How does a protein grip a surface that is both oily and charged? Our target, a cold-shock domain (CSD) protein from Campylobacterales, displays aromatic rings on its strands, bordered by lysines, arginines and glutamates. A binder must cover the rings without stranding the charges away from water.

The target's sequence: MSELKQGIVKFFNDSKGFGFIIPSEGGEELFVYRRNINKNEIGLRTLSNNQEVEFEIEENDRGLVAVNVTPK

The starting minibinder, 90 residues long: SNKMKVISLEEAIDFQFLFLRFLRKVKELGRKRGLSEEEIQRIKDEAFAEFNRFINEDVPDVGEDAEEVVVNEEGYEEIKRAMEEVIAEQ

The predicted pose of the binder on its target:
């Protein structure tokens, strides 16, 4: 039911499996976990710094998290 | 000190969200004090760089499935305290 958002990866720390996304429409920076990243063309759940992404926003008791994150 | 501290996965996640709260507060304080959006963004960019440096240098890799995280104690407590002070600022 979530609207599809676009943004830019601020950084993704591949060895730690998390990073941050800056939404293109503005608003709060979002946390992203590896498990919420869709596999890329070679089957890896990873992102590059400054990568364009599409994603949905999910709220938990701590804050907002990017989910269903797809590298573009 | 180069002492290492073990923190729970829950504490590690809370620390990550603390950083996002800190960024929100930086924006709020910057606007209240008349900083331009460009100045605020530069401060946030520096904060992102510092956070990522801490993660790379002071948090050894223990695997994504680990139930606990290891951190350099002094670095962790210092960065956490600094963020909490800003978040508490009026």
């Amino acid at each position: 039911m979530s609207e599809l958002k676009q943004g830019i990866v601020k950084f993704f720390n591949d060895s730690k499996g998390f990073g941050f996304i800056i939404p293109s429409e503005g608003g709060e920076e979002l946390f992203v976990y590896r498990r919420n990243i869709n596999k890329n063309e070679i089957g890896l759940r990873t992102l590059s710094n400054n990568q364009e992404v599409e994603f949905e926003i999910e709220e938990n008791d701590r804050g907002l998290v990017a989910v269903n994150v797809t590298p573009k | 000190s180069n002492k290492m501290k073990v923190i729970s996965l829950e504490e590690a996640i809370d620390f990550q969200f603390l950083f996002l709260r800190f960024l929100r507060k930086v924006k709020e304080l910057g606007r209240k004090r008349g900083l331009s959006e460009e100045e605020i963004q530069r401060i946030k960019d520096e904060a992102f760089a510092e956070f990522n440096r801490f993660i790379n240098e002071d948090v050894p890799d223990v695997g994504e499935d680990a139930e606990e995280v290891v951190v350099n104690e002094e670095g962790y407590e210092e960065i956490k305290r600094a963020m909490e002070e800003v978040i508490a600022e009026q």

Every structure and every effect on binding here is computed, not measured. Each mutant is made from the best design so far, the parent sequence, and compared with it. All mutations are in the binder.

## Position 51

Phe51, in helix 2, rests against the target's Phe18 and Phe20. Is F51T bad news for predicted binding? Yes, very bad. No reliable complex emerges, probably because threonine is too small and polar to cover those rings.

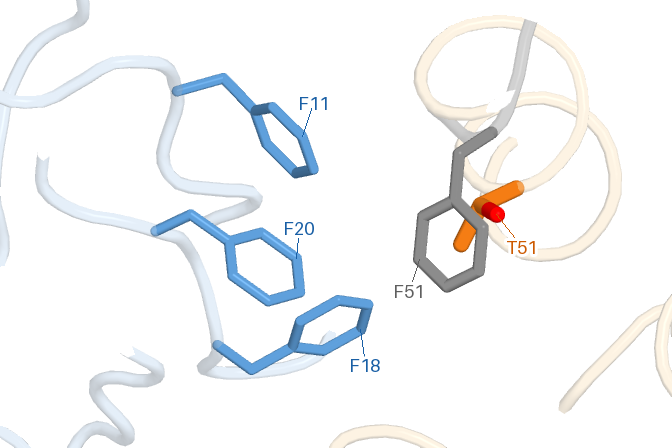
F51T beside the target's Phe11, Phe18 and Phe20, with the old side chain gray, the new one orange and target residues blue. These views use one predicted model apiece and draw its polar contacts as dashes; the text goes by what most predictions agree on, which may be fewer bonds.

## Positions 17 and 45

Phe17, in helix 1, touches the target's Phe31, Arg62, Gly63 and Val65, while Asp45, in helix 2, forms a salt bridge with its Lys10. Does F17W/D45N leave predicted binding better or worse? Neither; it looks about equal. Tryptophan also reaches the target's Leu64, and asparagine hydrogen-bonds to Lys10. A gain could be masking a loss, so we keep the parent sequence.

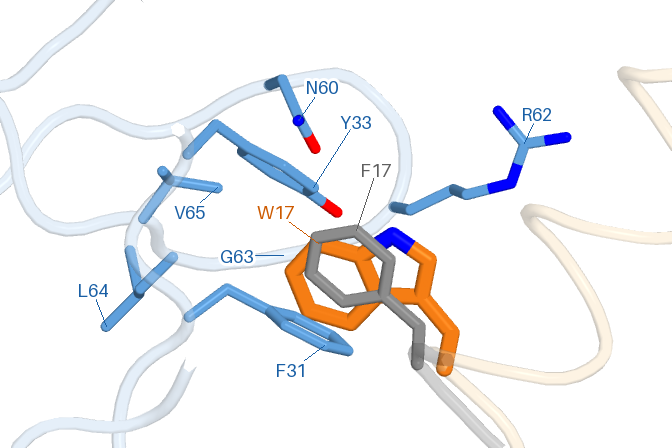
F17W near the target's Phe31, Arg62, Leu64 and Val65.

## Position 17

With F17M replacing that same ring, would the modelled binder hold on more firmly? No, far less firmly, and it finds no dependable placement. Methionine is hydrophobic but flexible, so the surface around the target's Phe31 may need a flat, rigid partner.

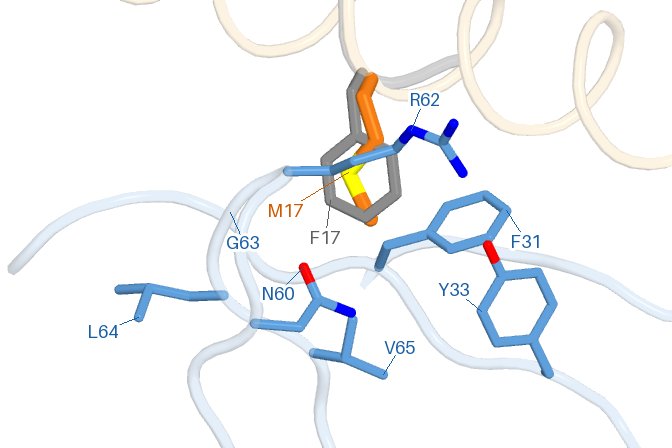
F17M near the target's Phe31, Arg62 and Val65.

## Position 20

The binder's Leu20, in helix 1, nestles against the target's Phe20, Glu29 and Phe31. Does L20F spell trouble for predicted binding? Yes, serious trouble. The complex becomes uncertain, perhaps because a ring overfills the space that leucine fits.

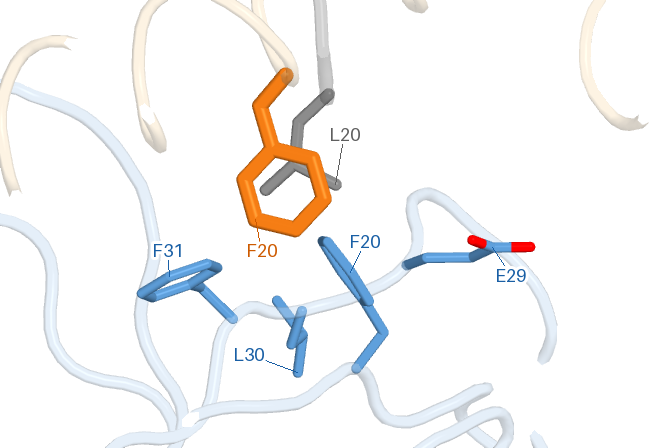
L20F among the target's Phe20, Glu29 and Phe31.

## Position 23

Leu23, further along helix 1, leans on the target's Glu29. Is modelled binding better or worse with L23H? Far worse, with no trustworthy arrangement of the chains. One peripheral contact hardly explains this; a polar ring might disturb the binder's own packing.

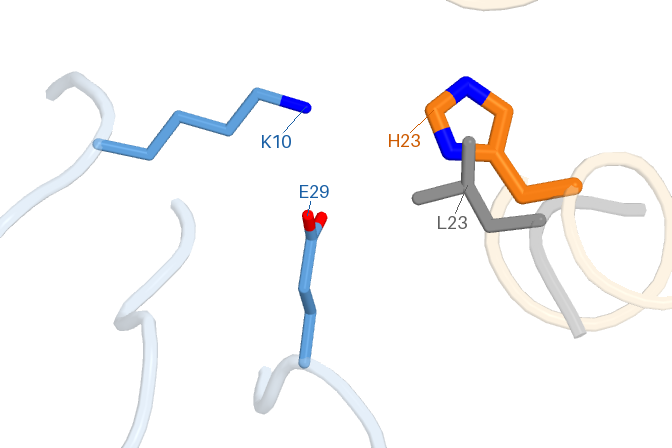
L23H near the target's Lys10 and Glu29.

## Position 44

Lys44, in helix 2, makes a salt bridge with the target's Glu29. Would K44Q give a firmer predicted grip? No, a weaker one. Glutamine only grazes Glu29, and the binder's Phe48 loses touch with it too. The binder's Lys27 picks up the salt bridge, but apparently cannot make up for the charge removed here.

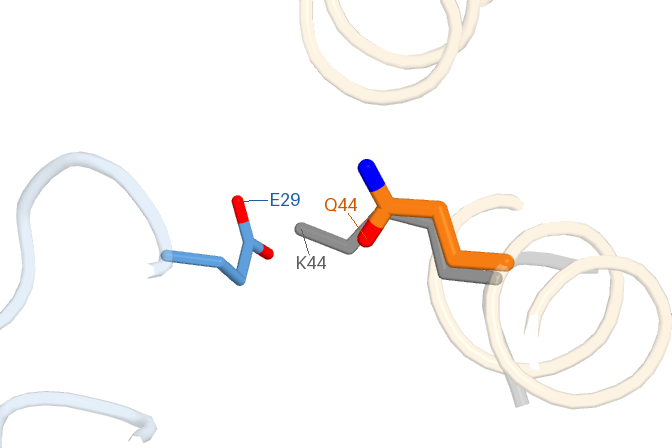
K44Q beside the target's Glu29.

## Position 48

Phe48, in helix 2, spreads across the target's Lys10, Phe11, Phe20, Ile22 and Glu29. Is F48N harmful to modelled binding? Yes, severely, and no convincing complex forms. A short amide presumably leaves this broad patch uncovered.

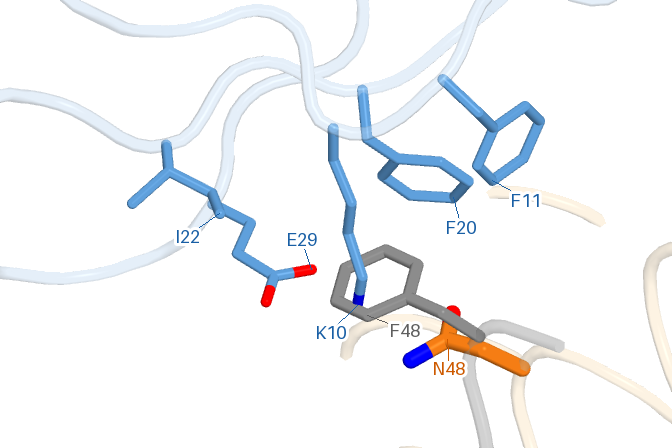
F48N among the target's Lys10, Phe11, Phe20, Ile22 and Glu29.

## Position 61

Asp61, in the loop after helix 2, hydrogen-bonds to the target's Ser15 and pairs with its Lys16. Where does D61Y leave predicted binding, better or worse? Worse. Tyrosine finds no lasting partner, and losing a negative charge beside Lys16 is the likely cost.

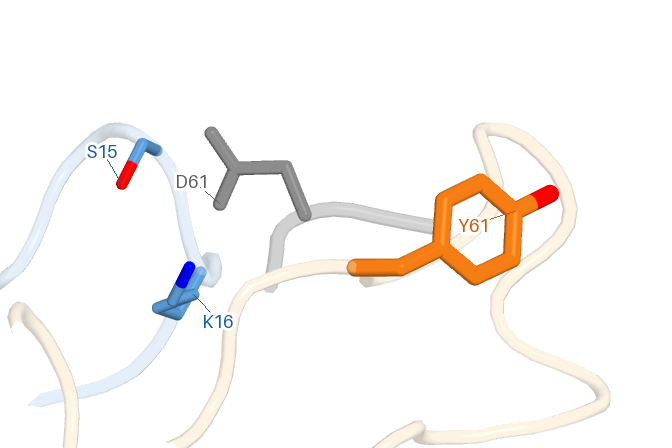
D61Y near the target's Ser15 and Lys16.

## Position 16

The binder's Gln16, in helix 1, touches the target's Phe31. Would Q16H make the modelled hold firmer? Yes, firmer. Histidine meets the target's Phe18 and Phe20 as well as Phe31, and its flat ring plausibly suits this aromatic cluster better than an amide does.

The surroundings shift too. The binder's Leu9 and Ala12 reach Phe18 as its Phe51 leaves that ring, and its Ile13 settles against Phe31. This mutant becomes the parent sequence.

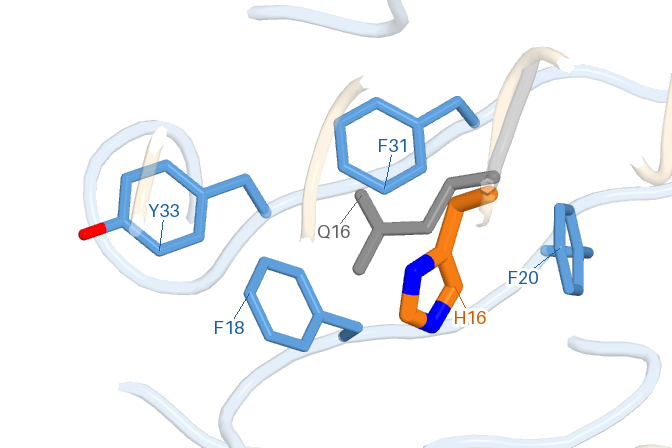
Q16H among the target's Phe18, Phe20, Phe31 and Tyr33.

## Position 59

In this parent sequence, the loop residue Val59 has no consistent contact with the target. Is V59I bad news for predicted binding? No, neither good nor bad. Isoleucine reaches the target's Lys16, but a little extra contact with a flexible lysine seems worth little. The parent sequence stands.

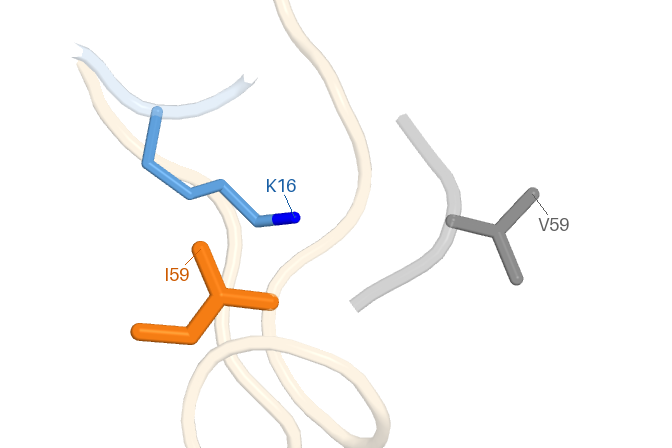
V59I beside the target's Lys16, with the old binder overlaid on the new pose.

## Positions 48 and 61

Phe48 now covers the target's Lys10, Phe11, Phe20 and Glu29, while Asp61 just brushes its Ser15. Does F48Y/D61Q improve or worsen modelled binding? It worsens it. Tyrosine keeps the other partners but loses Glu29, and glutamine only skims the target's Ser15 and Lys16. The added hydroxyl, the missing charge or both could be responsible.

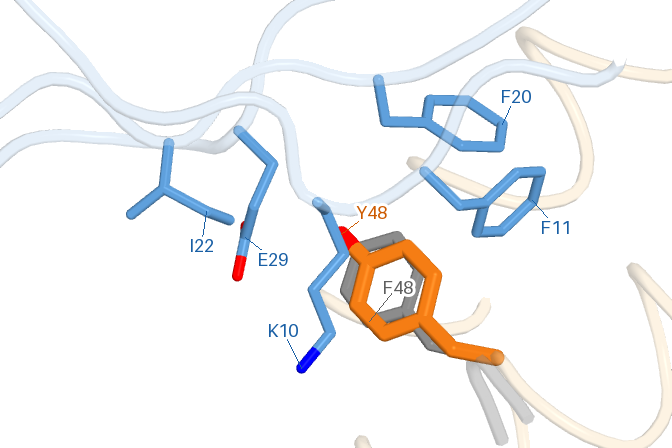
F48Y near the target's Lys10, Phe11, Phe20 and Glu29.

## Position 13

The binder's Ile13, in helix 1, lies against the target's Phe31. With I13M, would the predicted grip tighten? No, it loosens greatly. Methionine touches the target's Tyr33 and Arg62 instead. The binder's Leu9 and Ala12 lose the target's Phe18, and His16 loses its Phe20, suggesting that compact, branched isoleucine helps seat this helix.

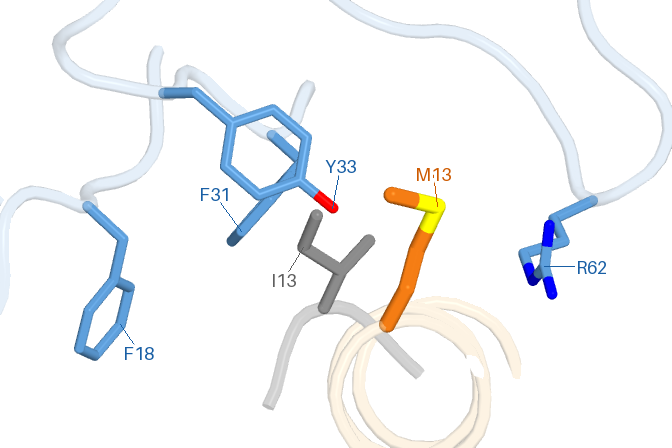
I13M among the target's Phe18, Phe31, Tyr33 and Arg62.

## Position 48 again

Return to Phe48, lying over the target's Phe11 and Phe20. Does F48Q hurt predicted binding? Yes, badly, leaving no credible docking. Glutamine is longer than asparagine yet fails similarly, which points to a need for nonpolar area more than reach.

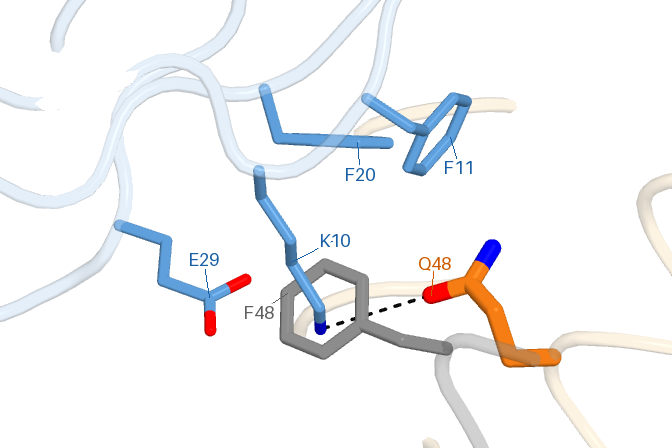
F48Q near the target's Lys10, Phe11, Phe20 and Glu29.

## Position 17 again

Phe17 currently touches the target's Phe31, Arg62, Gly63 and Leu64. Is modelled binding better or worse with F17W alone? Far worse. Tryptophan keeps those partners and adds the target's Val65, so the contacts do not explain the drop. The earlier tryptophan mutant had Asn45 and lacked His16, and either difference might matter.

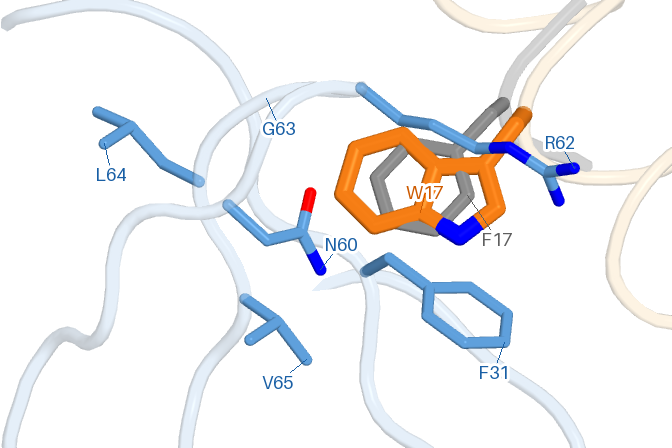
F17W beside the target's Phe31, Arg62, Leu64 and Val65.

## Positions 10 and 64

The binder's Glu10, in helix 1, forms a salt bridge with the target's Arg62, and its loop residue Glu64 touches the target's Arg34. Would E10W/E64W hold the target more firmly in the prediction? No, much less firmly. Neither tryptophan finds a stable contact, and the salt bridge between the binder's Lys27 and the target's Glu28 also disappears. Removing acids near arginines probably hurts, though we cannot divide the blame.

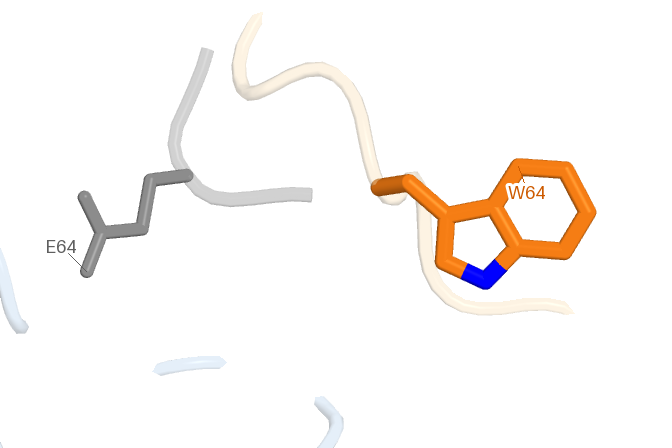
E64W with the old binder overlaid on the new pose and no target residue close enough to draw.

## Another ring at 48

Consider F48H, at the phenylalanine spanning the target's Lys10, Phe11, Phe20 and Glu29. Is it bad news for modelled binding? Yes, though less so than the amides. Histidine hydrogen-bonds to Glu29 but loses Phe11, and the binder's Lys44 loses its salt bridge to Glu29. A ring seems to preserve some of the fit, with phenylalanine still the best tried.

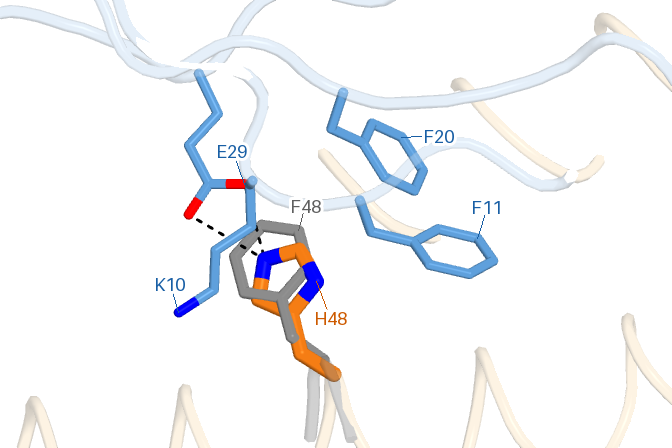
F48H among the target's Lys10, Phe11, Phe20 and Glu29.

## Positions 9 and 17

Leu9, in helix 1, touches the target's Phe18 and Tyr33, while Phe17 sits against its Phe31 and the Arg62 to Leu64 stretch. Does L9W/F17Y leave predicted binding better or worse? About the same. Both keep their partners, and tyrosine adds hydrogen bonds to the target's Asn60 and Leu64 backbone. The binder's Glu10 loses its salt bridge to Arg62, however, so gains and losses may cancel. We keep the parent sequence.

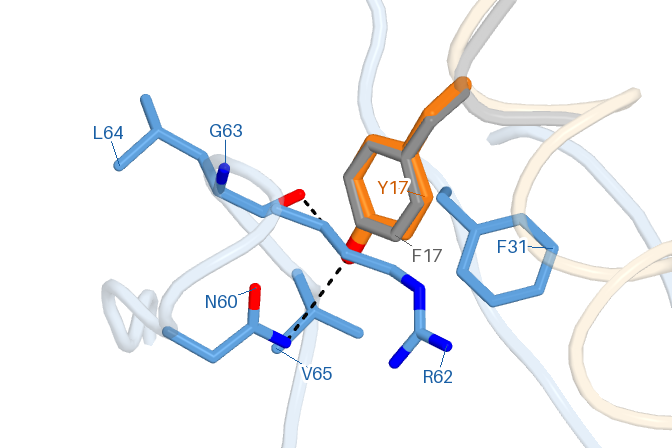
F17Y near the target's Phe31, Asn60, Arg62 and Leu64.

## Position 60

The binder's Pro60, in the loop, makes no sustained contact with the target. Would P60E strengthen the modelled hold? Yes, it would. Glutamate barely reaches the target's Lys16, but the binder's Asp61 now hydrogen-bonds to the target's Ser15, and its Val62 makes a backbone-to-backbone hydrogen bond with that serine.

Removing proline may free the loop to settle, and a negative charge near Lys16 may help. This mutant becomes the parent sequence.

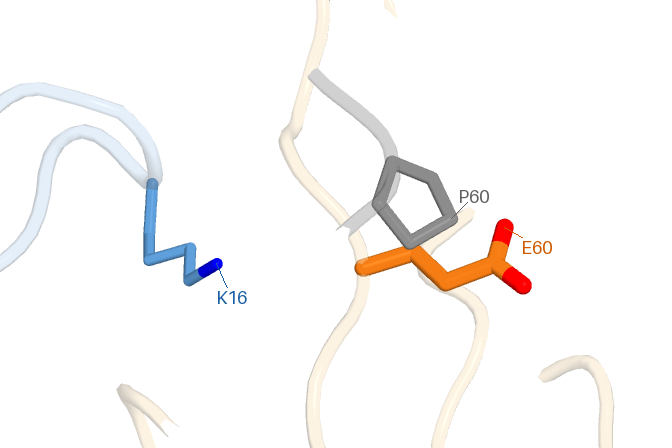
P60E near the target's Lys16.

## Positions 55 and 59

Ile55, in helix 2, touches the target's Asn13 and Lys16. Val59 now also rests against Lys16, with a backbone hydrogen bond to it. Is I55L/V59I bad news for predicted binding? No, it is good news, and both mutations are kept.

Leucine trades Lys16 for the target's Phe11 while retaining Asn13, and isoleucine preserves valine's contacts. Reaching another ring is a plausible benefit, but V59I was neutral only in an earlier parent sequence and I55L is never tried alone, so neither can claim the credit.

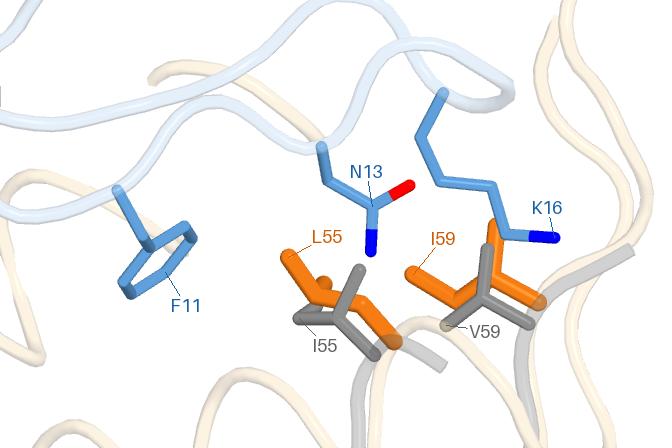
I55L/V59I near the target's Phe11, Asn13 and Lys16.

## What this target wants

The best design carries Q16H/I55L/V59I/P60E and is predicted to bind far better than the start, with a confidently modelled interface.

Its sequence: SNKMKVISLEEAIDFHFLFLRFLRKVKELGRKRGLSEEEIQRIKDEAFAEFNRFLNEDIEDVGEDAEEVVVNEEGYEEIKRAMEEVIAEQ

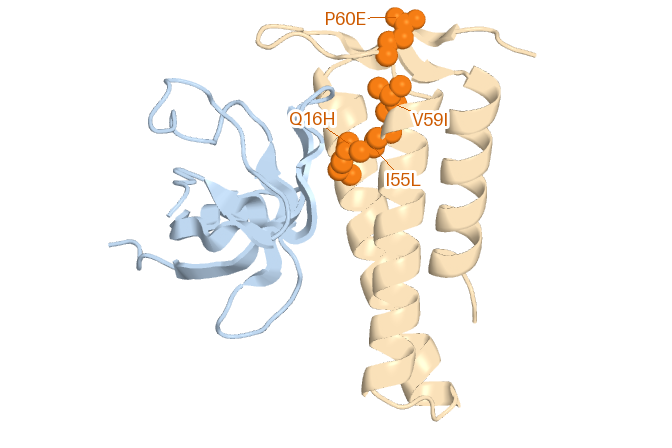
The final complex, with the target pale blue, the binder pale orange and side chains that differ from the start as orange spheres.

The predictions favor a closely fitted cover for the target's Phe11, Phe18, Phe20 and Phe31. On the binder's helix 1, that means branched Ile13 and Leu20, a histidine ring at 16 and phenylalanine at 17, where tyrosine is tolerated alongside Trp9. Leu23 is worth keeping for less obvious reasons. On helix 2, it means phenylalanines at 48 and 51, with Leu55 favored in combination with the loop's Ile59.

Around the rim, they favor complementary charges: the binder's Lys44 facing the target's Glu29, acids near the target's Lys16 and arginines, and glutamate over proline at binder position 60.

They disfavor small or polar replacements at binder positions 48 and 51, methionine at 13 or 17, extra bulk at 20, and aromatics in place of the rim's acids. An added contact is no guarantee of better predicted binding, as tryptophan at 17 shows: the side chain has to suit both the target and its own neighbors.